Nanobody variants against small ribosomal subunit protein bS6

The target is small ribosomal subunit protein bS6 from Azobacteroides pseudotrichonymphae genomovar. CFP2.

Target sequence: MNNYEAVFILTPVLSDEQVKETVNKFKDILIAEEAEIINEENWGLRKLSYPIQRKTTGFYFLLEFKSDSTIISKLETQFRRDEKVLRFLTFRQNKVFMEYALKRRNKLKETK

Starting nanobody (VHH), numbered sequentially along the chain: QVQLVESGGGLVQPGGSLRLSCAASGFDFELFPMNWVRQPPGKGLEWVSGIRRLGGDTTYADSVEGRFTIIRDNDKKMVYLQMTSLKTEDTAVYYCAKDGPYDPEVDDDDDPFWSEGQGTQVTVSS

Predicted structure:
Amino acid sequence: MNNYEAVFILTPVLSDEQVKETVNKFKDILIAEEAEIINEENWGLRKLSYPIQRKTTGFYFLLEFKSDSTIISKLETQFRRDEKVLRFLTFRQNKVFMEYALKRRNKLKETK
Amino acid sequence: QVQLVESGGGLVQPGGSLRLSCAASGFDFELFPMNWVRQPPGKGLEWVSGIRRLGGDTTYADSVEGRFTIIRDNDKKMVYLQMTSLKTEDTAVYYCAKDGPYDPEVDDDDDPFWSEGQGTQVTVSS
């Protein structure tokens, strides 16, 4: 069981109700897979760093949850299938950050 | 191509101040938590500070809390580290780093931590 964050961006051409329904759908997917939702952050409508599907803005959300790692691929599959989702990324919180960074840097030095 | 370019280091006396900068490109900067890490002489990497995507949630290692401030500017794709009350133990090469997104298909390289720059040397000496 690890702590994860999912950041996802929804198309700006949604009503408030459609946004809420879409976010609730992903929360329900997590709950059905026995994840514990810890936090939800609504970042609102924000500019994209570059256009996606000709959109220049999107509704940004973050879900923080605790789950088994096997659930992440299922969540990401559902993000990919939903046409309202412009982009998504999932992050593991803090647990192996420093160890992983050191391992990655040493790998690059060895290949050189 | 992810690029992180650190600058602003230098030689400073104990008690002094410096402001480090990191210019980011090649990725969707606004979606990633950003960090400063450092490598003191002859030692491994040490996490210094992190900042979440909107700049409101900051975290610090105990050794620097109250003296260092991490700031991000999403419009300019910049991360800064404002350092004050510098001590000799703060001497290190400082790197900015982005969190890597979790990829369950690449389990041996779990959460990739990217430090692509050369770092910037901070030397605190009298």
């Amino acid at each position: 069981m690890n702590n994860y964050e999912a950041v996802f961006i929804l198309t700006p051409v949604l009503s408030d109700e459609q946004v809420k329904e879409t976010v609730n759908k992903f929360k329900d997917i997590l709950i059905a897979e026995e994840a514990e939702i810890i936090n939800e952050e609504n970042w609102g409508l924000r500019k994209l760093s570059y256009p996606i599907q000709r959109k220049t803005t999107g509704f940004y959300f973050l879900l923080e949850f605790k789950s088994d790692s096997t659930i992440i691929s299922k969540l990401e599959t559902q993000f990919r299938r939903d046409e309202k989702v412009l982009r998504f990324l999932t992050f593991r919180q803090n647990k192996v950050f420093m160890e992983y960074a050191l391992k990655r840097r040493n790998k690059l030095k060895e290949t050189k | 191509q992810v690029q992180l370019v650190e600058s602003g280091g230098g030689l400073v006396q104990p008690g002094g101040s410096l402001r480090l900068s990191c210019a980011a490109s090649g990725f969707d900067f606004e979606l990633f938590p950003m960090n400063w890490v450092r490598q003191p002489p002859g030692k491994g990497l040490e996490w210094v500070s992190g900042i979440r995507r909107l700049g409101g949630d900051t975290t610090y290692a105990d050794s620097v809390e109250g003296r260092f401030t991490i700031i991000r500017d999403n419009d300019k794709k910049m991360v800064y580290l404002q350092m004050t009350s510098l001590k000799t133990e703060d001497t290190a090469v400082y790197y900015c780093a982005k969190d890597g997104p979790y990829d369950p298909e690449v389990d041996d390289d779990d959460d990739p931590f990217w430090s692509e720059g050369q770092g910037t040397q901070v030397t605190v000496s009298s």

All structures and outcomes here come from computation, and none has been measured in an experiment.

Round 1. With phenylalanine in place of Leu54 and alanine in place of Ser115, the binder is predicted to show about the same affinity as the starting design, our first reference. Leu54 rests against target Trp43, and the larger ring also reaches target Arg46 and Tyr60 as the pose shifts. Ser115 only grazes target Arg105, while alanine has no lasting contact. The wider packing brings no net benefit, so neither change is kept.

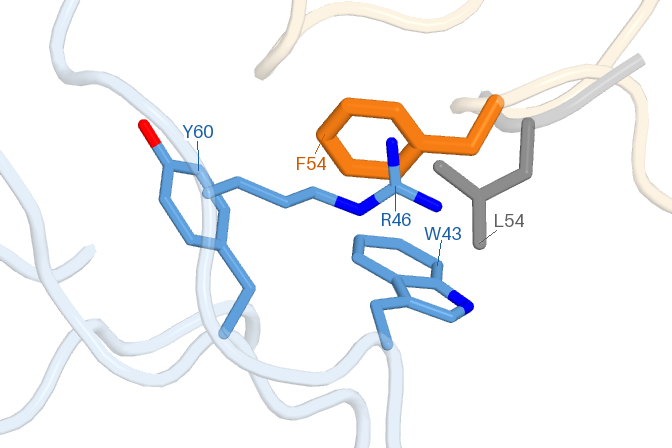
Phenylalanine (orange) in place of binder Leu54 (gray), with target Trp43, Arg46 and Tyr60 in blue. Only one of the repeated predictions is pictured each time, with dashes for its possible hydrogen bonds; the text goes by what most predictions agree on, which may be fewer bonds.

Round 2. Think of glutamate in place of Asp28, together with leucine in place of Pro112, as a predicted upgrade to binding. Glu28 keeps the salt bridge to target Arg87 and the packing against Tyr50, but gives up a hydrogen bond to Ser49. The binder settles differently, with position 112 moving from target Tyr100 to Phe97, a suitable hydrophobic partner for leucine. This round cannot divide the credit, and both changes enter the new reference.

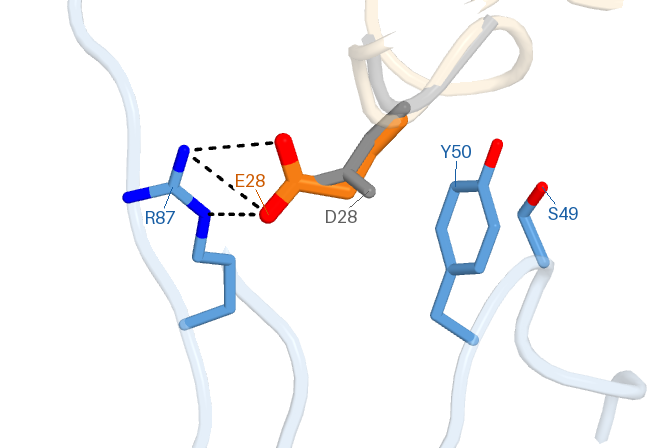
Glutamate in place of binder Asp28, beside target Ser49, Tyr50 and Arg87.

Round 3. Introducing tyrosine in place of Leu31 and serine in place of Pro104 is expected to lower binding sharply. In the reference, Leu31 lies against target Tyr60 and Leu89, and Pro104 meets Ile72 and Ser73 on a target helix. The variant cannot be placed reliably. Tyrosine may crowd a site that fits leucine, or serine may loosen a loop that proline stiffens. Both changes are dropped.

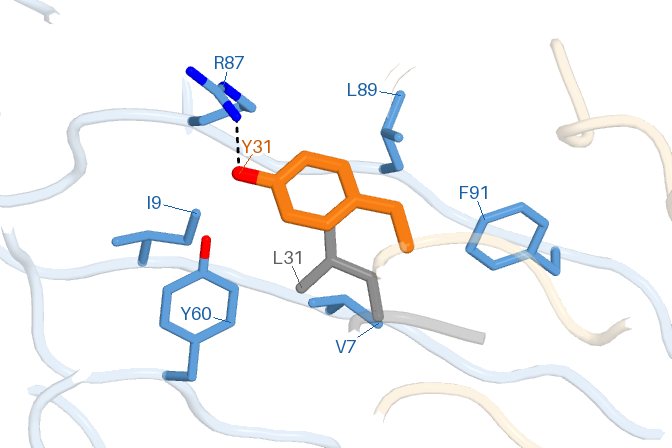
Tyrosine in place of binder Leu31, among target Val7, Ile9, Tyr60, Arg87, Leu89 and Phe91.

Round 4. According to the prediction, the variant with tyrosine in place of Arg52 binds far worse than the reference. Arg52 forms salt bridges with Glu5 and Glu41 on the target's strands, whereas the variant has no dependable pose. A neutral ring cannot balance those acids, which probably explains the loss. Arg52 stays.

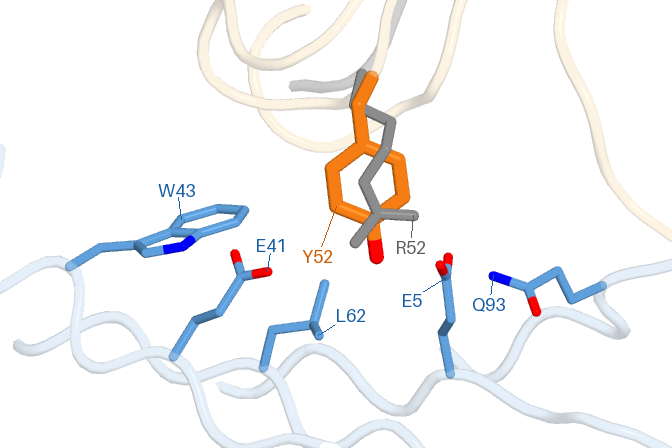
Tyrosine in place of binder Arg52, overlaid on the reference pose near target Glu5, Glu41 and Trp43.

Round 5. With asparagine in place of Arg53, the binder shows rough parity with the reference in modelled affinity. Arg53 pairs with target Glu5 and lies across Val7, Trp43 and Phe91, while asparagine only hydrogen bonds to Glu5. In the shifted pose, binder Leu31 reaches target Val7, binder Trp47 meets target Lys95, and the backbone of binder Leu45 hydrogen bonds to target Asn106. Binder Asp111 loses its salt bridge to target Arg92. The gains and losses seem to cancel, and the reference stands.

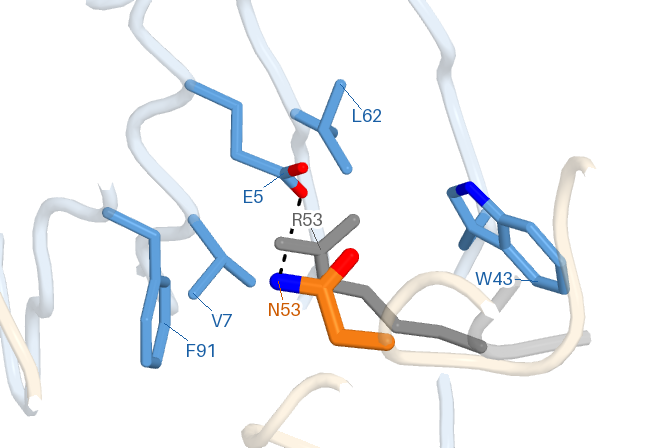
Asparagine in place of binder Arg53, with target Glu5, Val7, Trp43, Leu62 and Phe91.

Round 6. Think of aspartate in place of Tyr102, plus valine in place of Trp114, as a severe downgrade to predicted binding. Tyr102 nestles among target Tyr4, Ile72, Phe91 and Arg92, and its backbone hydrogen bonds to that of target Thr90. Trp114 has no stable partner in the reference, and the variant yields no trustworthy pose. Putting a charge in a largely hydrophobic site is a plausible cost, though the valine could also matter. Neither is kept.

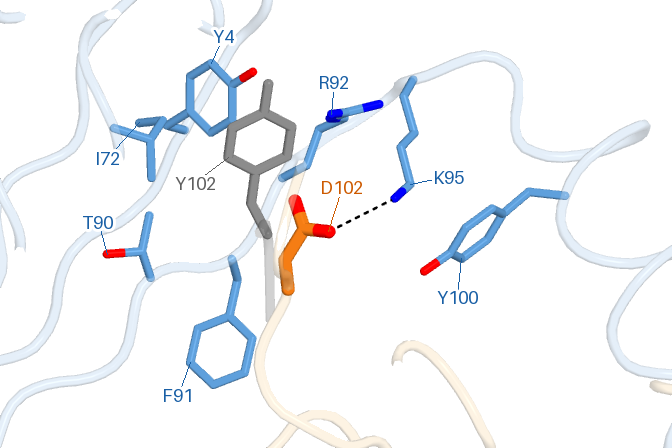
Aspartate in place of binder Tyr102, with target residues including Tyr4, Ile72, Thr90, Phe91 and Arg92.

Round 7. Introducing asparagine in place of Arg52 is predicted to lower binding greatly. No convincing pose emerges. Asparagine is polar but short and uncharged, so polarity alone seems unable to replace arginine's salt bridges to target Glu5 and Glu41. The reference is unchanged.

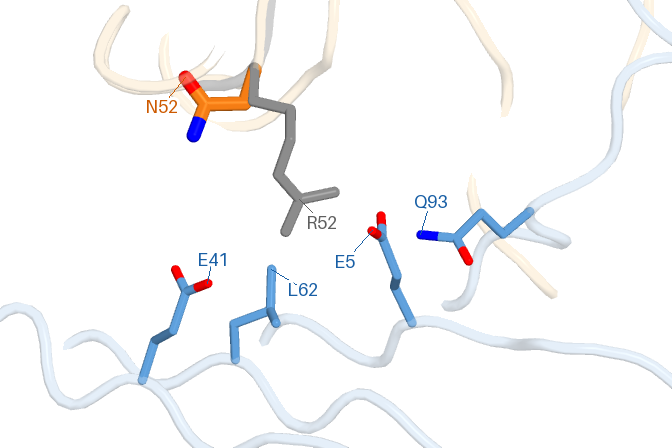
Asparagine in place of binder Arg52, overlaid on the reference pose near target Glu5, Glu41, Leu62 and Gln93.

Round 8. The variant with isoleucine in place of Leu54 is computed to bind worse than the reference. Leucine leans on target Trp43, but the variant's placement is uncertain. Since the side chains match in size and are both hydrophobic, shape is the likely issue: isoleucine branches next to the backbone, unlike leucine or the phenylalanine of round 1. Leu54 stays.

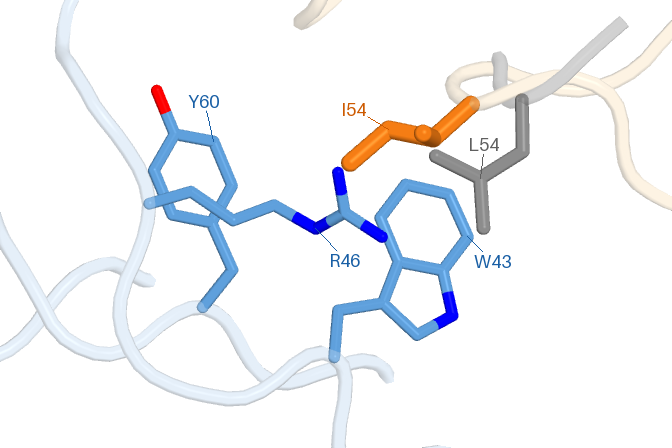
Isoleucine in place of binder Leu54, beside target Trp43, Arg46 and Tyr60.

Round 9. With glycine in place of Arg52 and valine in place of Phe113, the binder shows a large loss in predicted affinity. Glycine removes the side chain that pairs with target Glu5 and Glu41, while Phe113 has no persistent contact to lose. The variant lacks a reliable pose, in line with the other replacements of Arg52, although valine's share is unknown. Both changes are discarded.

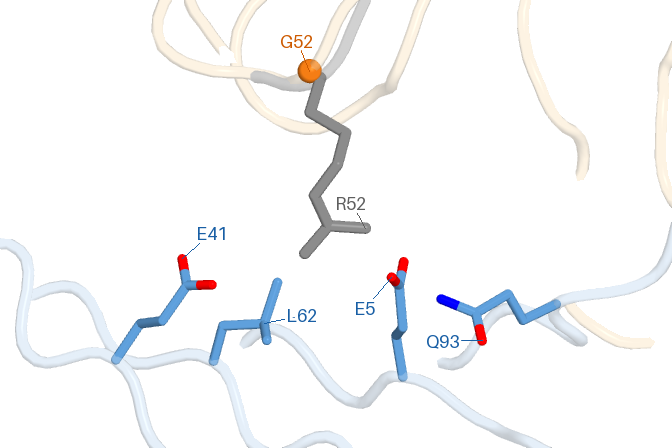
Glycine in place of binder Arg52, overlaid on the reference pose near target Glu5, Glu41, Leu62 and Gln93.

Round 10. Think of alanine in place of Arg53 as an upgrade to modelled binding. Arginine's salt bridge to target Glu5 and its packing against Trp43 and Phe91 disappear, but alanine still touches Val7 and hydrogen bonds to Glu5 through its own backbone. The pose adjusts, bringing binder Leu31 and Leu54 onto target Val7, while binder Arg52 trades its salt bridge with target Glu41 for a hydrogen bond to Gln93. A small residue here probably lets its neighbors sit closer to the sheet. This becomes the reference.

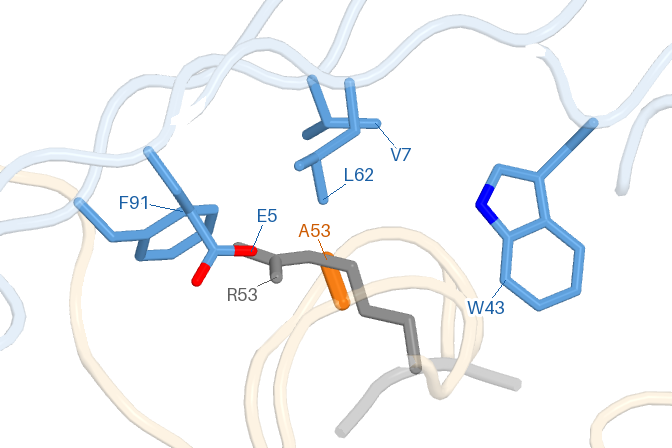
Alanine in place of binder Arg53, with target Glu5, Val7, Trp43, Leu62 and Phe91.

Round 11. Introducing arginine in place of Asp57 is expected to raise binding. Asp57 holds a negative charge close to target Glu41 and Glu64, whereas arginine forms a salt bridge with Glu64. Turning repulsion into attraction is the likely benefit, and binder Trp114 also gains contact with target Arg105. Arg57 joins the reference.

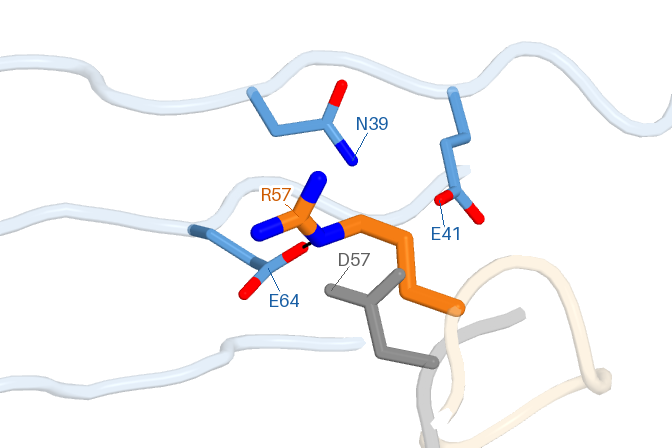
Arginine in place of binder Asp57, near target Asn39, Glu41 and Glu64.

Round 12. According to the prediction, the variant with alanine in place of Gly100 binds much like the reference. Glycine skims target Phe91 and Lys95, and alanine only brushes Phe91, so the added methyl appears to contribute little. Elsewhere, binder Val37 meets target Leu102 and binder Tyr102 meets target Arg92, without evident benefit. Gly100 stays.

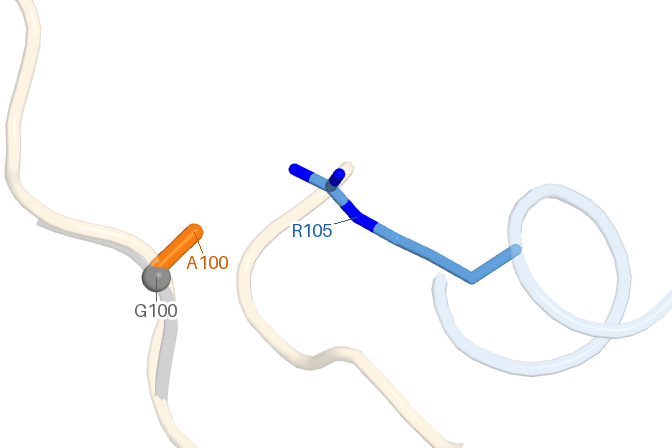
Alanine in place of binder Gly100, shown with target Arg105.

Round 13. With methionine in place of Phe113, computed affinity stays roughly level. Phenylalanine makes glancing contact with Ala101 and Leu102 on a target helix, and methionine is similarly loose against target Arg104. Neither seems to carry much of the interface. Binder Tyr102 and Pro104 pick up target Arg92 and Ile72, respectively, but the reference keeps Phe113.

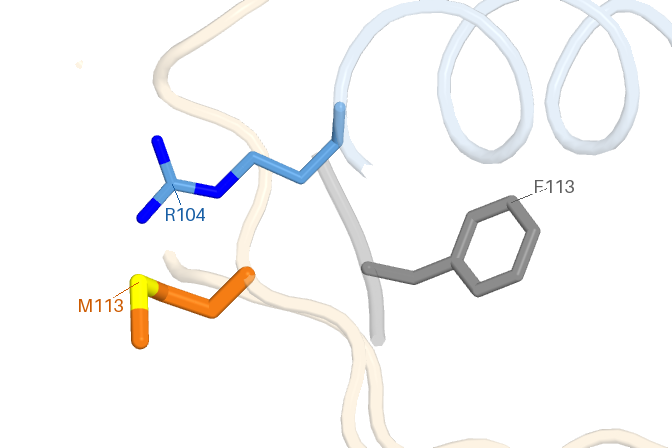
Methionine in place of binder Phe113 near target Arg104, with the reference binder overlaid on the new pose.

Round 14. Think of aspartate in place of both Glu30 and Trp114 as about neutral for predicted binding. As the pose moves, position 30 exchanges hydrogen bonds to target Ser49 and Tyr60 for a salt bridge to Arg46. Position 114 loses its hold on target Arg105, and binder Tyr102 gains target Arg92. These trades may offset one another, and neither change is carried forward.

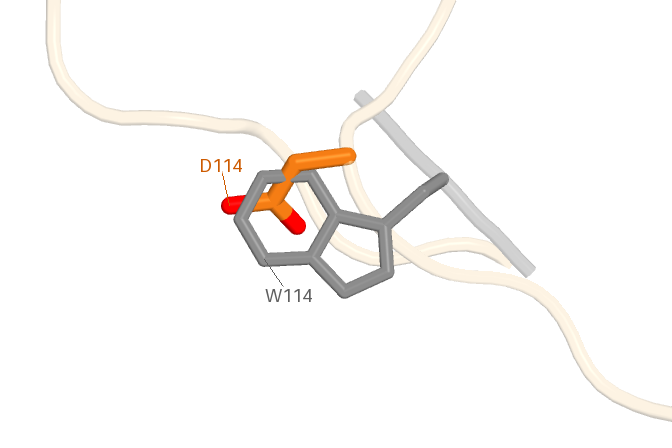
Aspartate in place of binder Trp114, with the reference binder overlaid on the new pose and no target residue near enough to draw.

Round 15. Introducing aspartate in place of Glu28 is predicted to lower binding. Aspartate retains the salt bridge to target Arg87 and the packing against Tyr50, but loses glutamate's hydrogen bond to Tyr50 and its packing along Arg87. New contacts from binder Leu31, Trp47 and Tyr102 do not make up for it. This reversal isolates one change from round 2 and suggests that reach matters as well as charge. Glu28 stays.

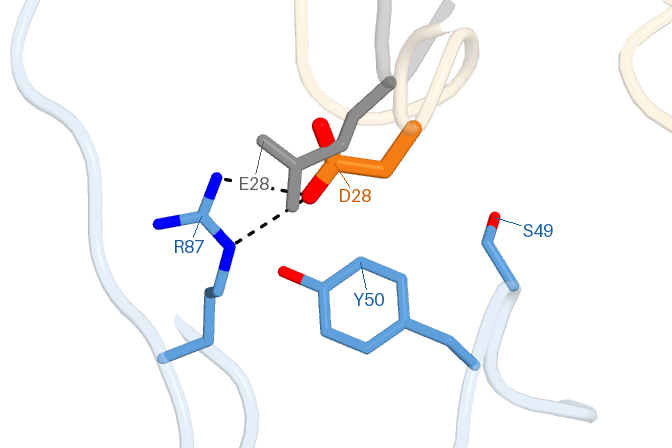
Aspartate in place of binder Glu28, beside target Ser49, Tyr50 and Arg87.

Round 16. The variant with tyrosine in place of Arg57 and glutamine in place of Trp114 is modelled to bind worse than the reference. In an altered pose, the salt bridge to target Glu64 is gone, tyrosine merely grazes target Glu41, and glutamine fails to keep the contact with target Arg105. Binder Tyr102 again gains target Arg92. A cost from the lost charge would fit round 11, but the changes are not separated here. Both are dropped.

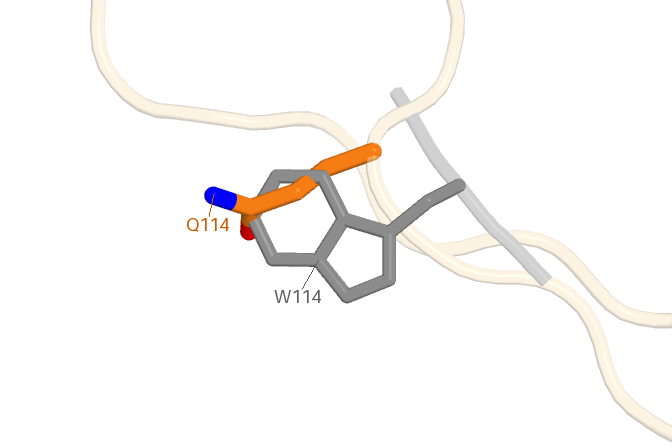
Glutamine in place of binder Trp114, with the reference binder overlaid on the new pose and no target residue within drawing range.

Round 17. With histidine in place of Ala53, the binder shows a steep loss in predicted affinity. Histidine hydrogen bonds to target Glu5 and presses against Glu5, Val7, Trp43 and Phe91, but the pose shifts. Binder Leu31 and Leu54 leave target Val7, and binder Pro101 leaves target Phe91. New packing against target Arg46 and Arg92 does not compensate. The rigid ring probably makes its own contacts at its neighbors' expense, and Ala53 stays.

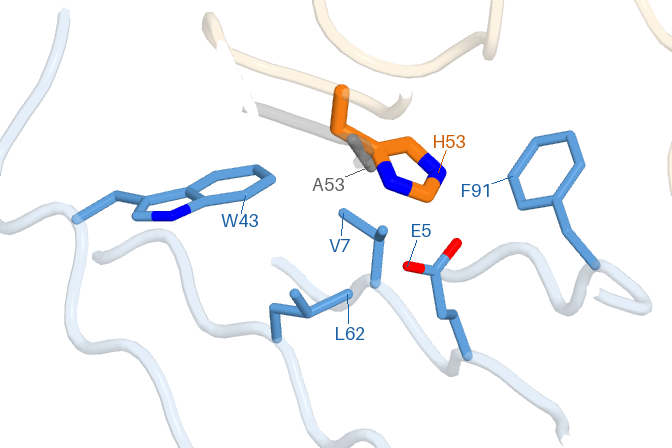
Histidine in place of binder Ala53, with target Glu5, Val7, Trp43, Leu62 and Phe91.

The best design overall is the reference from round 11, which carries Glu28, Ala53, Arg57 and Leu112. Its interface is modelled with confidence, and it is predicted to bind far better than the start.

Final sequence: QVQLVESGGGLVQPGGSLRLSCAASGFEFELFPMNWVRQPPGKGLEWVSGIRALGGRTTYADSVEGRFTIIRDNDKKMVYLQMTSLKTEDTAVYYCAKDGPYDPEVDDDDDLFWSEGQGTQVTVSS

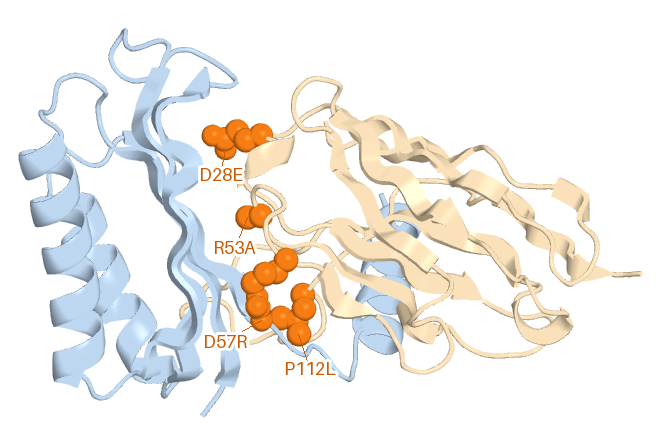
The whole final complex, with the target pale blue, the binder pale orange and side chains that differ from the start as orange spheres.

The predictions favor a binder that matches the charges around the target's sheet. Facing the acidic patch of Glu5, Glu41 and Glu64, they prefer arginine at binder positions 52 and 57, both of which pair with target Glu64 in the final model. At position 28 they prefer glutamate, long enough to engage target Arg87 while hydrogen bonding to Tyr50.

On the hydrophobic face, they favor a small alanine at binder position 53, with Leu31 against target Val7, Ile9, Tyr60 and Leu89, and Leu54 against target Val7, Trp43 and Tyr60. The aromatic ring of binder Tyr102 sits among target Tyr4, Ile72 and Phe91. Binder Leu31, Tyr102, Pro104 and Leu112 look worth keeping, though each is tested only alongside another change. Positions 30, 100, 113, 114 and 115 appear more forgiving, each accepting a replacement in at least one variant.

The predictions disfavor neutral residues at binder position 52, an acid at 57, the shorter acid at 28, isoleucine at 54 and histidine at 53. Against this target, they reward the fit of neighboring residues together over extra contacts from any one side chain.